# Shaping a nanobody against an ArsR-type protein

The nanobody covers a largely helical surface of an HTH ArsR-type domain-containing protein from Pseudomonadota, where nonpolar side chains lie among charged and polar ones. All structures and outcomes here are computed, with no binding experiment behind them.

Target: MNTMIQAGAKSEQGRVFELAAELFAVLATPMRLQVLSALCEREKSVSELLAEIDTTQPNLSQHLAVLYRTGVVAKRKEGTQVIYRVQSEKAVALCRGVCTQIAIELDEPDALPPGQAISPAQIARPC

Starting nanobody: DVQLQASGGGSVQAGGSLRLSCVASQNTLFFGAMGWYRQVPGSQRERVALIKDDGTSYAGSVEGRFTISRDNAKNSIYLQMNNLKPEDSAVYYCRAFAFGRYWGQGTQVTVSS

Structure prediction before any mutation:
């Protein structure tokens, strides 16, 4: 086994993990998931998003800035308003796939809630 | 909000076939899922079939007899039910999963002995 080959594979795999972790971090906020859910229906203005999501304009604008800066959403001006749309196919695929699987599991009569499948008490063992 | 319109129920003799259709008001199959559930009076709804981007799944009692399929252009799914048995008699409901969970109205399937 060549050390050069091993280093190259680790470097490429390491870069993939870094990019994935950045995307996961952007998506790890319920507010940003709600924004993506609303935009998957169609593109929307800030006013339309505020009507659907229980939050303040400054808070929504902060999350939209994160989503825009990271390329998850795109925007354009239309007259006096800004219109947002989903841009990242991988972000939508990840969010929709995970949320779909969680929703399917919630339909199962004996399924544990996904957020409680591994509780702190079951893992922590604070002896 | 997602609206689901199911149709195609009816009465058939045992061994017969029916095809159910469900149309969604939005694209719920893009990285989502849709399926069919059924309910006999006095019982909970049970999942009959599910379709996702990466495949399909079936309840054991219908595997080999029922086939779920999709038409992405029409935002629709279908359930082809062959070799129907009296125990398949139920109200059939369309279900969609796309950030949320949505039900359609039921359609009655009745299989006579």
């Amino acid at each position: 086994m060549n050390t050069m080959i091993q280093a190259g594979a680790k470097s490429e795999q390491g870069r993939v993990f870094e990019l994935a972790a950045e995307l996961f971090a952007v998506l790890a906020t319920p507010m940003r998931l709600q924004v993506l859910s609303a935009l998957c229906e169609r593109e929307k203005s800030v006013s339309e998003l505020l009507a659907e999501i229980d939050t303040t304009q400054p808070n929504l604008s902060q999350h939209l800035a994160v989503l825009y800066r990271t390329g998850v959403v795109a925007k354009r001006k239309e007259g006096t308003q800004v219109i947002y749309r989903v841009q990242s196919e991988k972000a939508v695929a990840l969010c929709r796939g995970v949320c779909t699987q969680i929703a399917i599991e919630l339909d199962e009569p004996d399924a544990l809630p996904p957020g409680q499948a591994i509780s702190p008490a079951q893992i922590a063992r604070p002896c | 909000d997602v609206q689901l319109q199911a149709s195609g129920g009816g009465s058939v003799q045992a061994g017969g076939s029916l095809r159910l259709s469900c149309v969604a008001s939005q694209n719920t199959l893009f990285f989502g899922a849709m399926g069919w559930y059924r309910q006999v009076p006095g019982s909970q709804r049970e999942r009959v079939a599910l379709i996702k981007d990466d495949g399909t799944s079936y309840a054991g009692s219908v595997e080999g007899r029922f086939t779920i399929s999709r038409d992405n252009a029409k935002n629709s799914i279908y359930l082809q039910m062959n070799n129907l048995k009296p125990e398949d008699s139920a109200v059939y409901y369309c279900r969609a999963f796309a950030f949320g969970r949505y039900w359609g109205q039921g359609t009655q399937v009745t299989v006579s002995s």

Numbering is sequential along each chain, without an antibody scheme. Changes are always in the binder, and each mutant is compared with the template, the best design so far.

## CDR1 and CDR3 along the helix

What does A33L do in CDR1? Predicted affinity decreases sharply. The alanine only grazes target T100 and I104, and the mutant has no reliable pose. Leucine may be too bulky for the space.

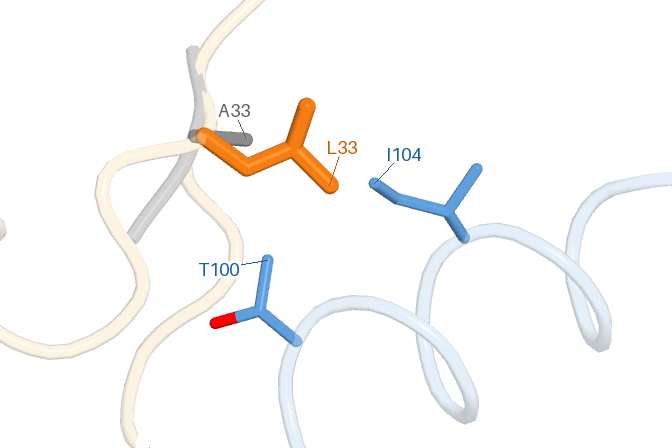
A33L overlaid on the template's pose near target T100 and I104, with the old side chain gray, the new orange and target residues blue. Here and below, any dashes link polar atoms that lie close in one sampled model; the discussion ignores those that don't recur across predictions.

How does N27S+G32V fare in the same loop? It ranks lower. N27's backbone hydrogen-bonds to target R96, while G32 brushes target R96 and T100. A branched valine could strain the loop, but the mutant's placement is uncertain and either change may be responsible.

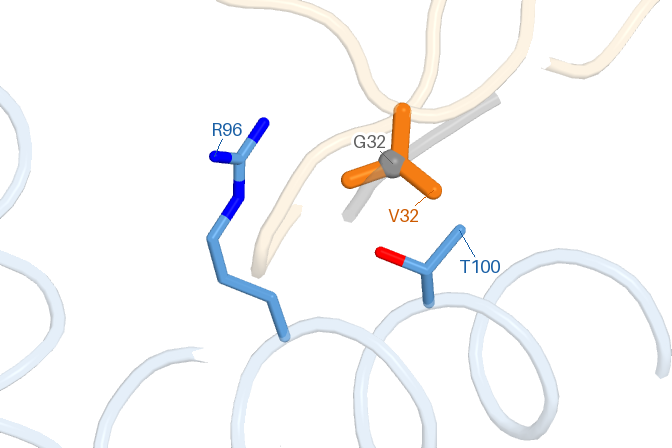
G32V beside target R96 and T100.

What about F31L, also in CDR1? Predicted binding is about the same. Like phenylalanine, leucine rests against target A93 and R96 and makes a backbone hydrogen bond to target T100, so the ring seems dispensable.

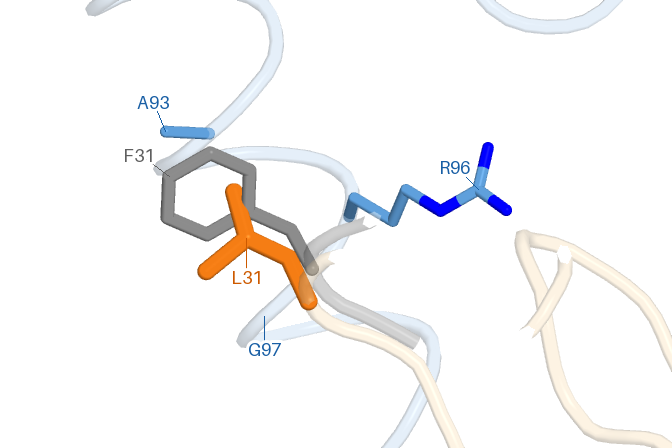
F31L with target A93, R96 and G97.

What follows from T28V+F97L? The pair is predicted to weaken binding. T28 in CDR1 hardly meets target R96, whereas F97 in CDR3 lies across target A103, I104 and D107. Losing that broad ring is the likelier cause, though the changes are not separated and no dependable pose emerges.

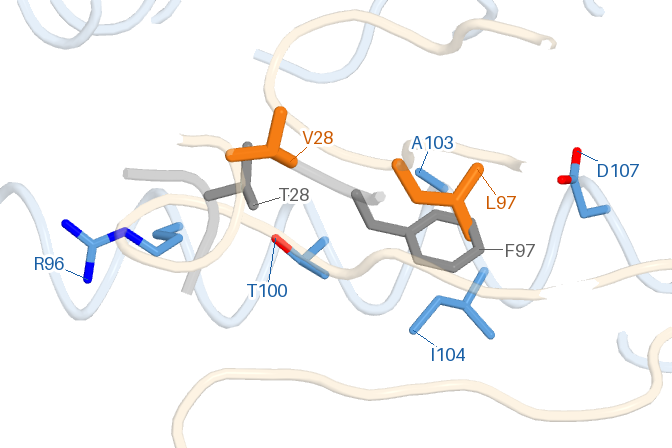
T28V+F97L with target R96, T100, A103, I104 and D107.

And A98Y in CDR3? This is expected to be a weaker binder. Alanine sits against target R96, and the tyrosine mutant cannot be placed with confidence. A large ring probably crowds the site.

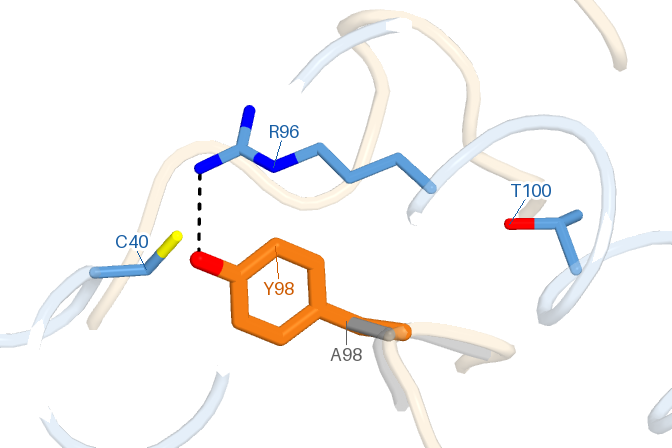
A98Y near target C40, R96 and T100.

## The loops over target R96 to I104

How does K52R behave in CDR2? Its rank is essentially unchanged. Lysine only skims target Q101 and I104; arginine hydrogen-bonds to the first and leans on the second. Added contacts alone evidently do not guarantee a gain.

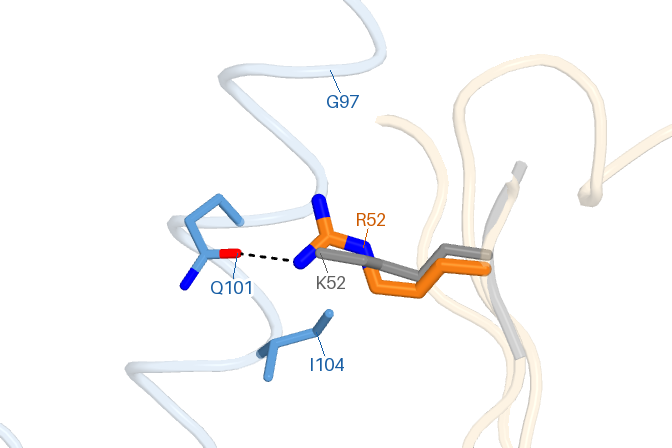
K52R with target G97, Q101 and I104.

What happens with F30V in CDR1? Predicted affinity holds level. Phenylalanine has little contact with target R96, and the valine's hydrogen bond to it comes from the backbone. The side chain appears to matter little.

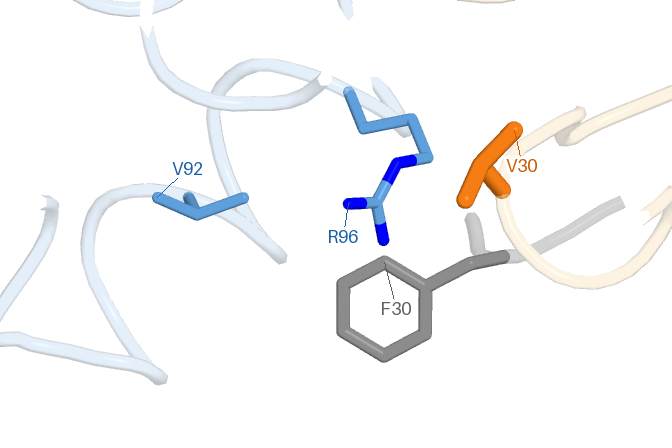
F30V near target V92 and R96.

What does A98S bring to CDR3? Predicted affinity increases, and this mutant becomes the template. Where alanine lay against target R96, serine forms backbone hydrogen bonds with target T100, and framework Y37 now presses on target D107. A small polar residue may let the loop settle against the helix.

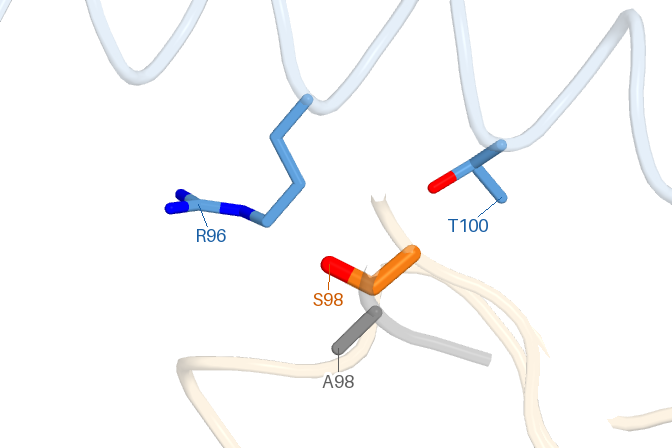
A98S beside target R96 and T100.

How does G32N+K52Q compare? It ranks higher, and both changes are carried forward. Glycine scarcely reached the target, but N32 nestles against target R96 and T100 and hydrogen-bonds to the arginine. Q52 turns a glancing contact with target Q101 into a hydrogen bond.

The pose shifts, bringing L29 onto target E41 and F99 onto target L36, while framework R47 loses its hydrogen bond to the target I104 backbone. Neutral amides plausibly suit this polar stretch, though neither change is tested alone.

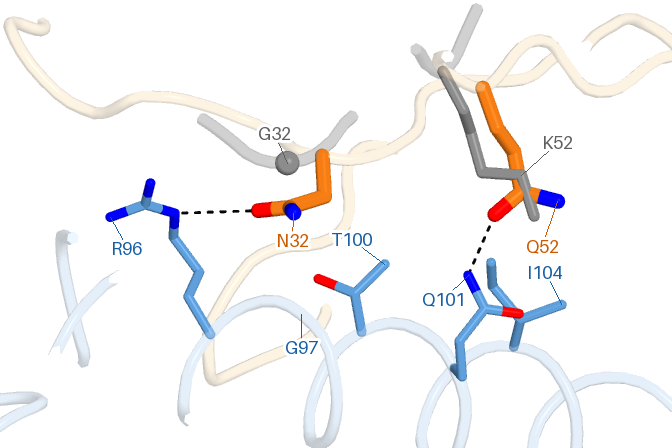
G32N+K52Q with target R96, G97, T100, Q101 and I104.

## CDR3 and its flanking contacts

What comes of F30R+R101S? Predicted binding stays much as it is. Position 30 leaves target R96 to hydrogen-bond with the backbone of target C40, and serine in CDR3 gives up R101's contact with target A103 and salt bridge to target D107. In the shifted pose R47 pairs with that aspartate, which may compensate.

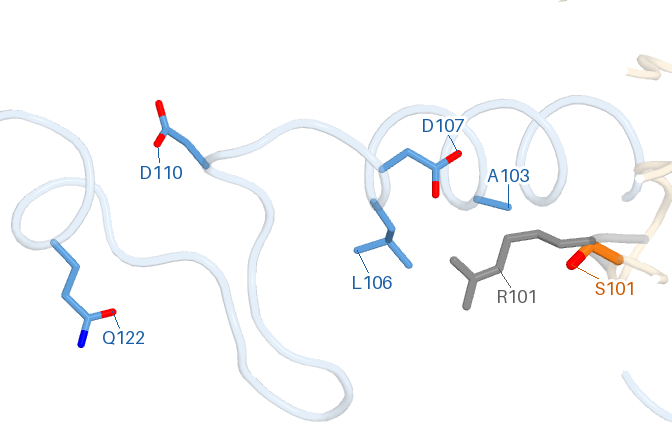
R101S with target A103, L106, D107, D110 and Q122.

And F30R+F97E? This mutant ranks far lower and has no trustworthy pose. In the template, F30 lies on target R96, and F97 covers target T100, A103, I104 and D107. Since F30R is tolerated alongside R101S, suspicion falls on the glutamate, which would put a negative charge on a mostly nonpolar patch beside an aspartate.

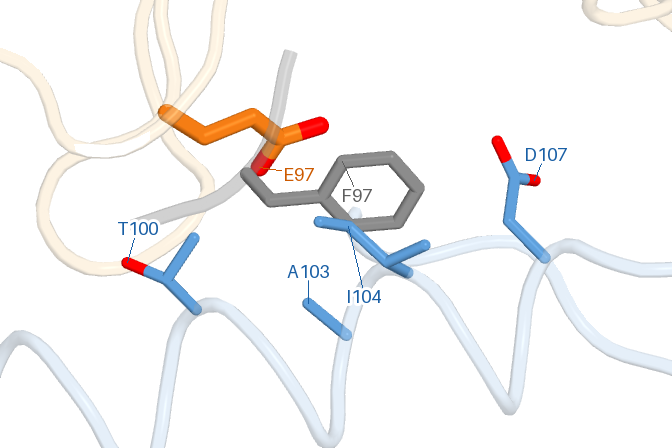
F97E with target T100, A103, I104 and D107.

What does F99M do in CDR3? It is predicted to weaken binding greatly. Phenylalanine fills a site spanning two target helices, lined by L36, S37, C40, V92, C95, R96 and C99. Methionine loses target C40 and V92, and the pose moves. A flexible chain apparently cannot replace the flat ring, despite being hydrophobic.

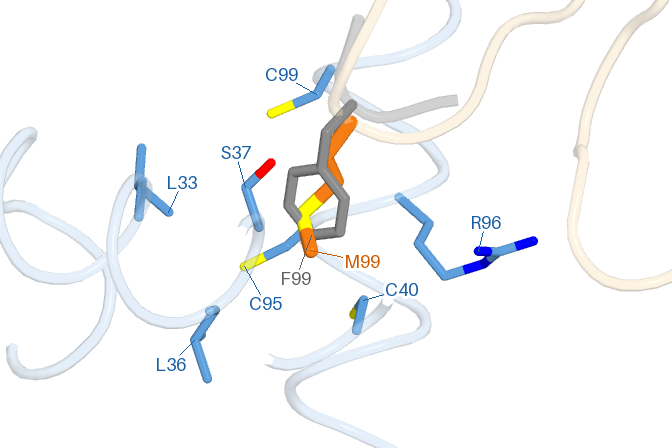
F99M among target L33, L36, S37, C40, C95, R96 and C99.

Where does L29I+F30R+D54G+R101S land? It ranks about level with the template. I29 loses leucine's contacts with target E41 and C127, R30 only brushes target R96 and its surroundings, and position 54 in CDR2 has no lasting contact either way. As the pose shifts, R47 again forms a salt bridge to target D107, perhaps offsetting the one R101 gives up.

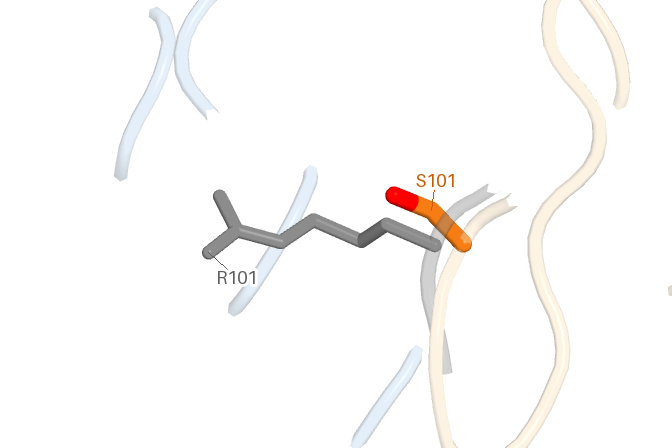
R101S with the template overlaid on the new pose, and no target residue close enough to draw.

How does F97W+S98E fare? Predicted binding is much weaker. Tryptophan keeps target A103, I104 and D107 but loses target T100. Glutamate gains a salt bridge to target R96 at the expense of serine's backbone hydrogen bonds to that threonine. The larger pair may unseat CDR3, since F99 also loses target V92.

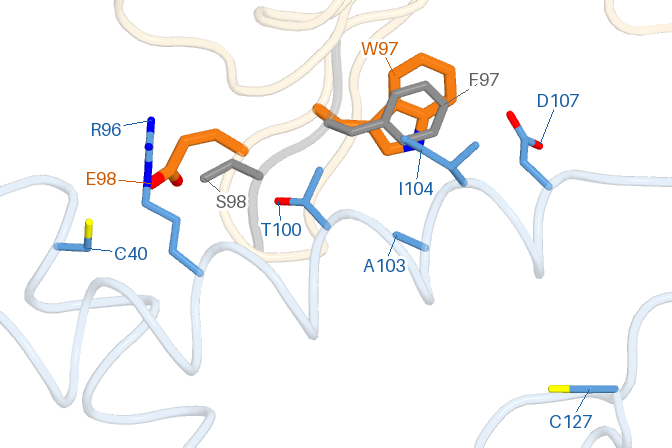
F97W+S98E with target C40, R96, T100, A103, I104, D107 and C127.

## The rim and the supporting residues

What about F30L in CDR1? Predicted affinity hardly moves. In a shifted pose, leucine trades target R96 for target E41, which L29 leaves and Q26 now hydrogen-bonds to. This edge seems to accept several arrangements.

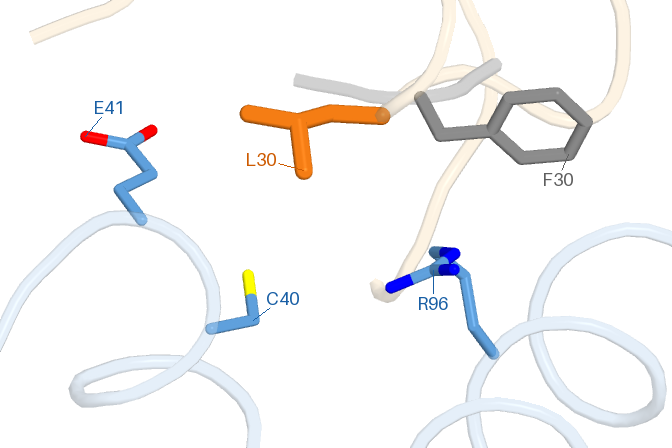
F30L near target C40, E41 and R96.

What results from L50V+Y102I? The mutant is expected to be a far weaker binder, and its pose is unresolved. L50 in CDR2 rests on target I104, while Y102 in CDR3 just grazes target R125, P126 and C127. Valine may be too short to reach the isoleucine, or the tyrosine may support its own loop; the pair cannot tell us which.

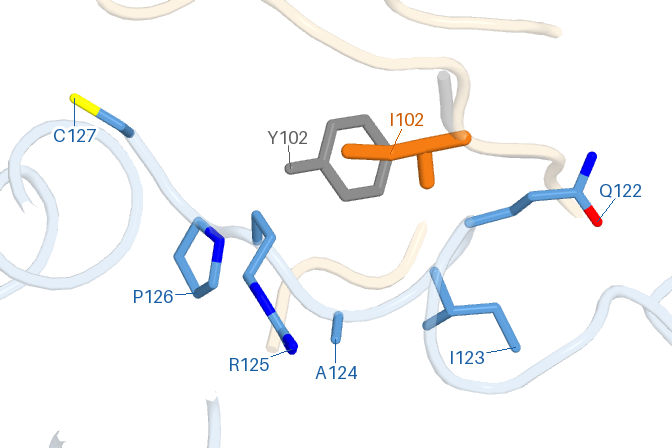
Y102I overlaid on the template's pose near the target's tail, Q122 to C127.

How does L29V+N32D+R95D+Y102I compare? Predicted affinity decreases. D32 gains a salt bridge to target R96 and a hydrogen bond to target T100, while V29 and I102 lose hold of the target. In CDR3, R95's salt bridge to target D107 gives way to two negative charges close together. That repulsion is a plausible cause, though it is not isolated.

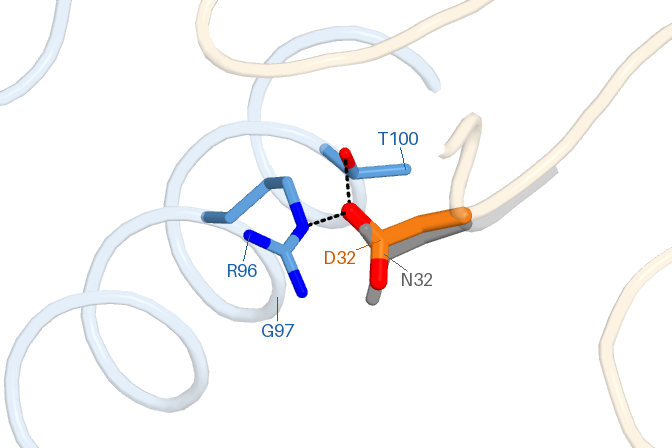
N32D beside target R96, G97 and T100.

What does Q52L+S98Q+F99W+R101Y do? It ranks much lower. L52 leaves target Q101 for the target's tail, Q98 lacks the backbone hydrogen bonds to target T100, and Y101 has no salt bridge to target D107. Y37 also loses its hydrogen bond to that aspartate as the pose moves. W99 touches the same residues as phenylalanine, so the polar losses may be to blame, although its bulk could contribute.

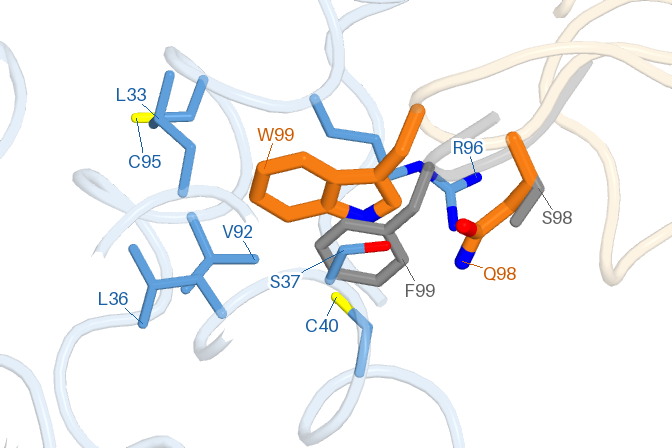
F99W+S98Q with the template overlaid on the new pose, near target L33, L36, S37, C40, V92, C95 and R96.

And T28N+L29I+G100N+R101S? Predicted binding is stronger, and this mutant becomes the template. Positions 28 and 29 keep their light and close contacts, respectively, with target E41. N100 just reaches target S37, where glycine had no steady partner, and S101 gives up target A103 and D107.

The pose shifts and R47 regains the target I104 backbone, but F97, S98 and F99 each lose a contact. The contacts do not clearly explain the gain, and no single change can be credited.

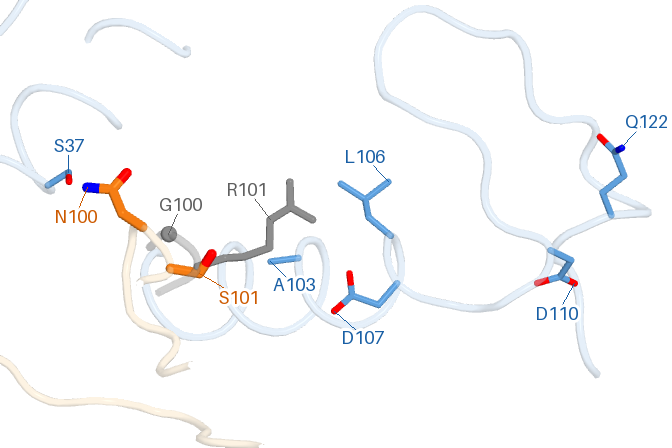
G100N+R101S with target S37, A103, L106, D107, D110 and Q122.

## What the target favors

The best design overall is T28N+L29I+G32N+K52Q+A98S+G100N+R101S, which ranks far higher than the starting nanobody and has a confidently modelled interface.

Final nanobody: DVQLQASGGGSVQAGGSLRLSCVASQNNIFFNAMGWYRQVPGSQRERVALIQDDGTSYAGSVEGRFTISRDNAKNSIYLQMNNLKPEDSAVYYCRAFSFNSYWGQGTQVTVSS

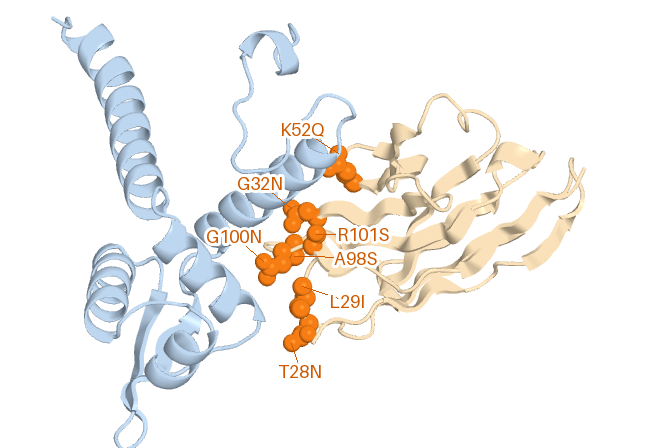
The final complex, with the target pale blue, the binder pale orange and side chains that differ from the start as orange spheres.

The predictions favor two phenylalanines in the binder's CDR3: F99 between the target helices around C40 and C95, and F97 over target T100, A103 and I104, with L50 also meeting that isoleucine. Between the rings, a small serine at binder position 98 suits the approach to target R96 and T100.

Around this core, they favor the amide pair N32 and Q52, facing target R96 and Q101 respectively. Target D107 and E108 call for positive charge and hydrogen-bond donors, supplied by binder R47, R95 and Y37. Binder positions 30 and 31 are forgiving, and R101 can be spared in the combinations that replace it with serine.

The predictions argue against bulk at binder positions 33 and 98 and against replacing either CDR3 phenylalanine. On the less direct evidence of combined changes, they also disfavor shortening L50 or placing an acidic side chain near target D107.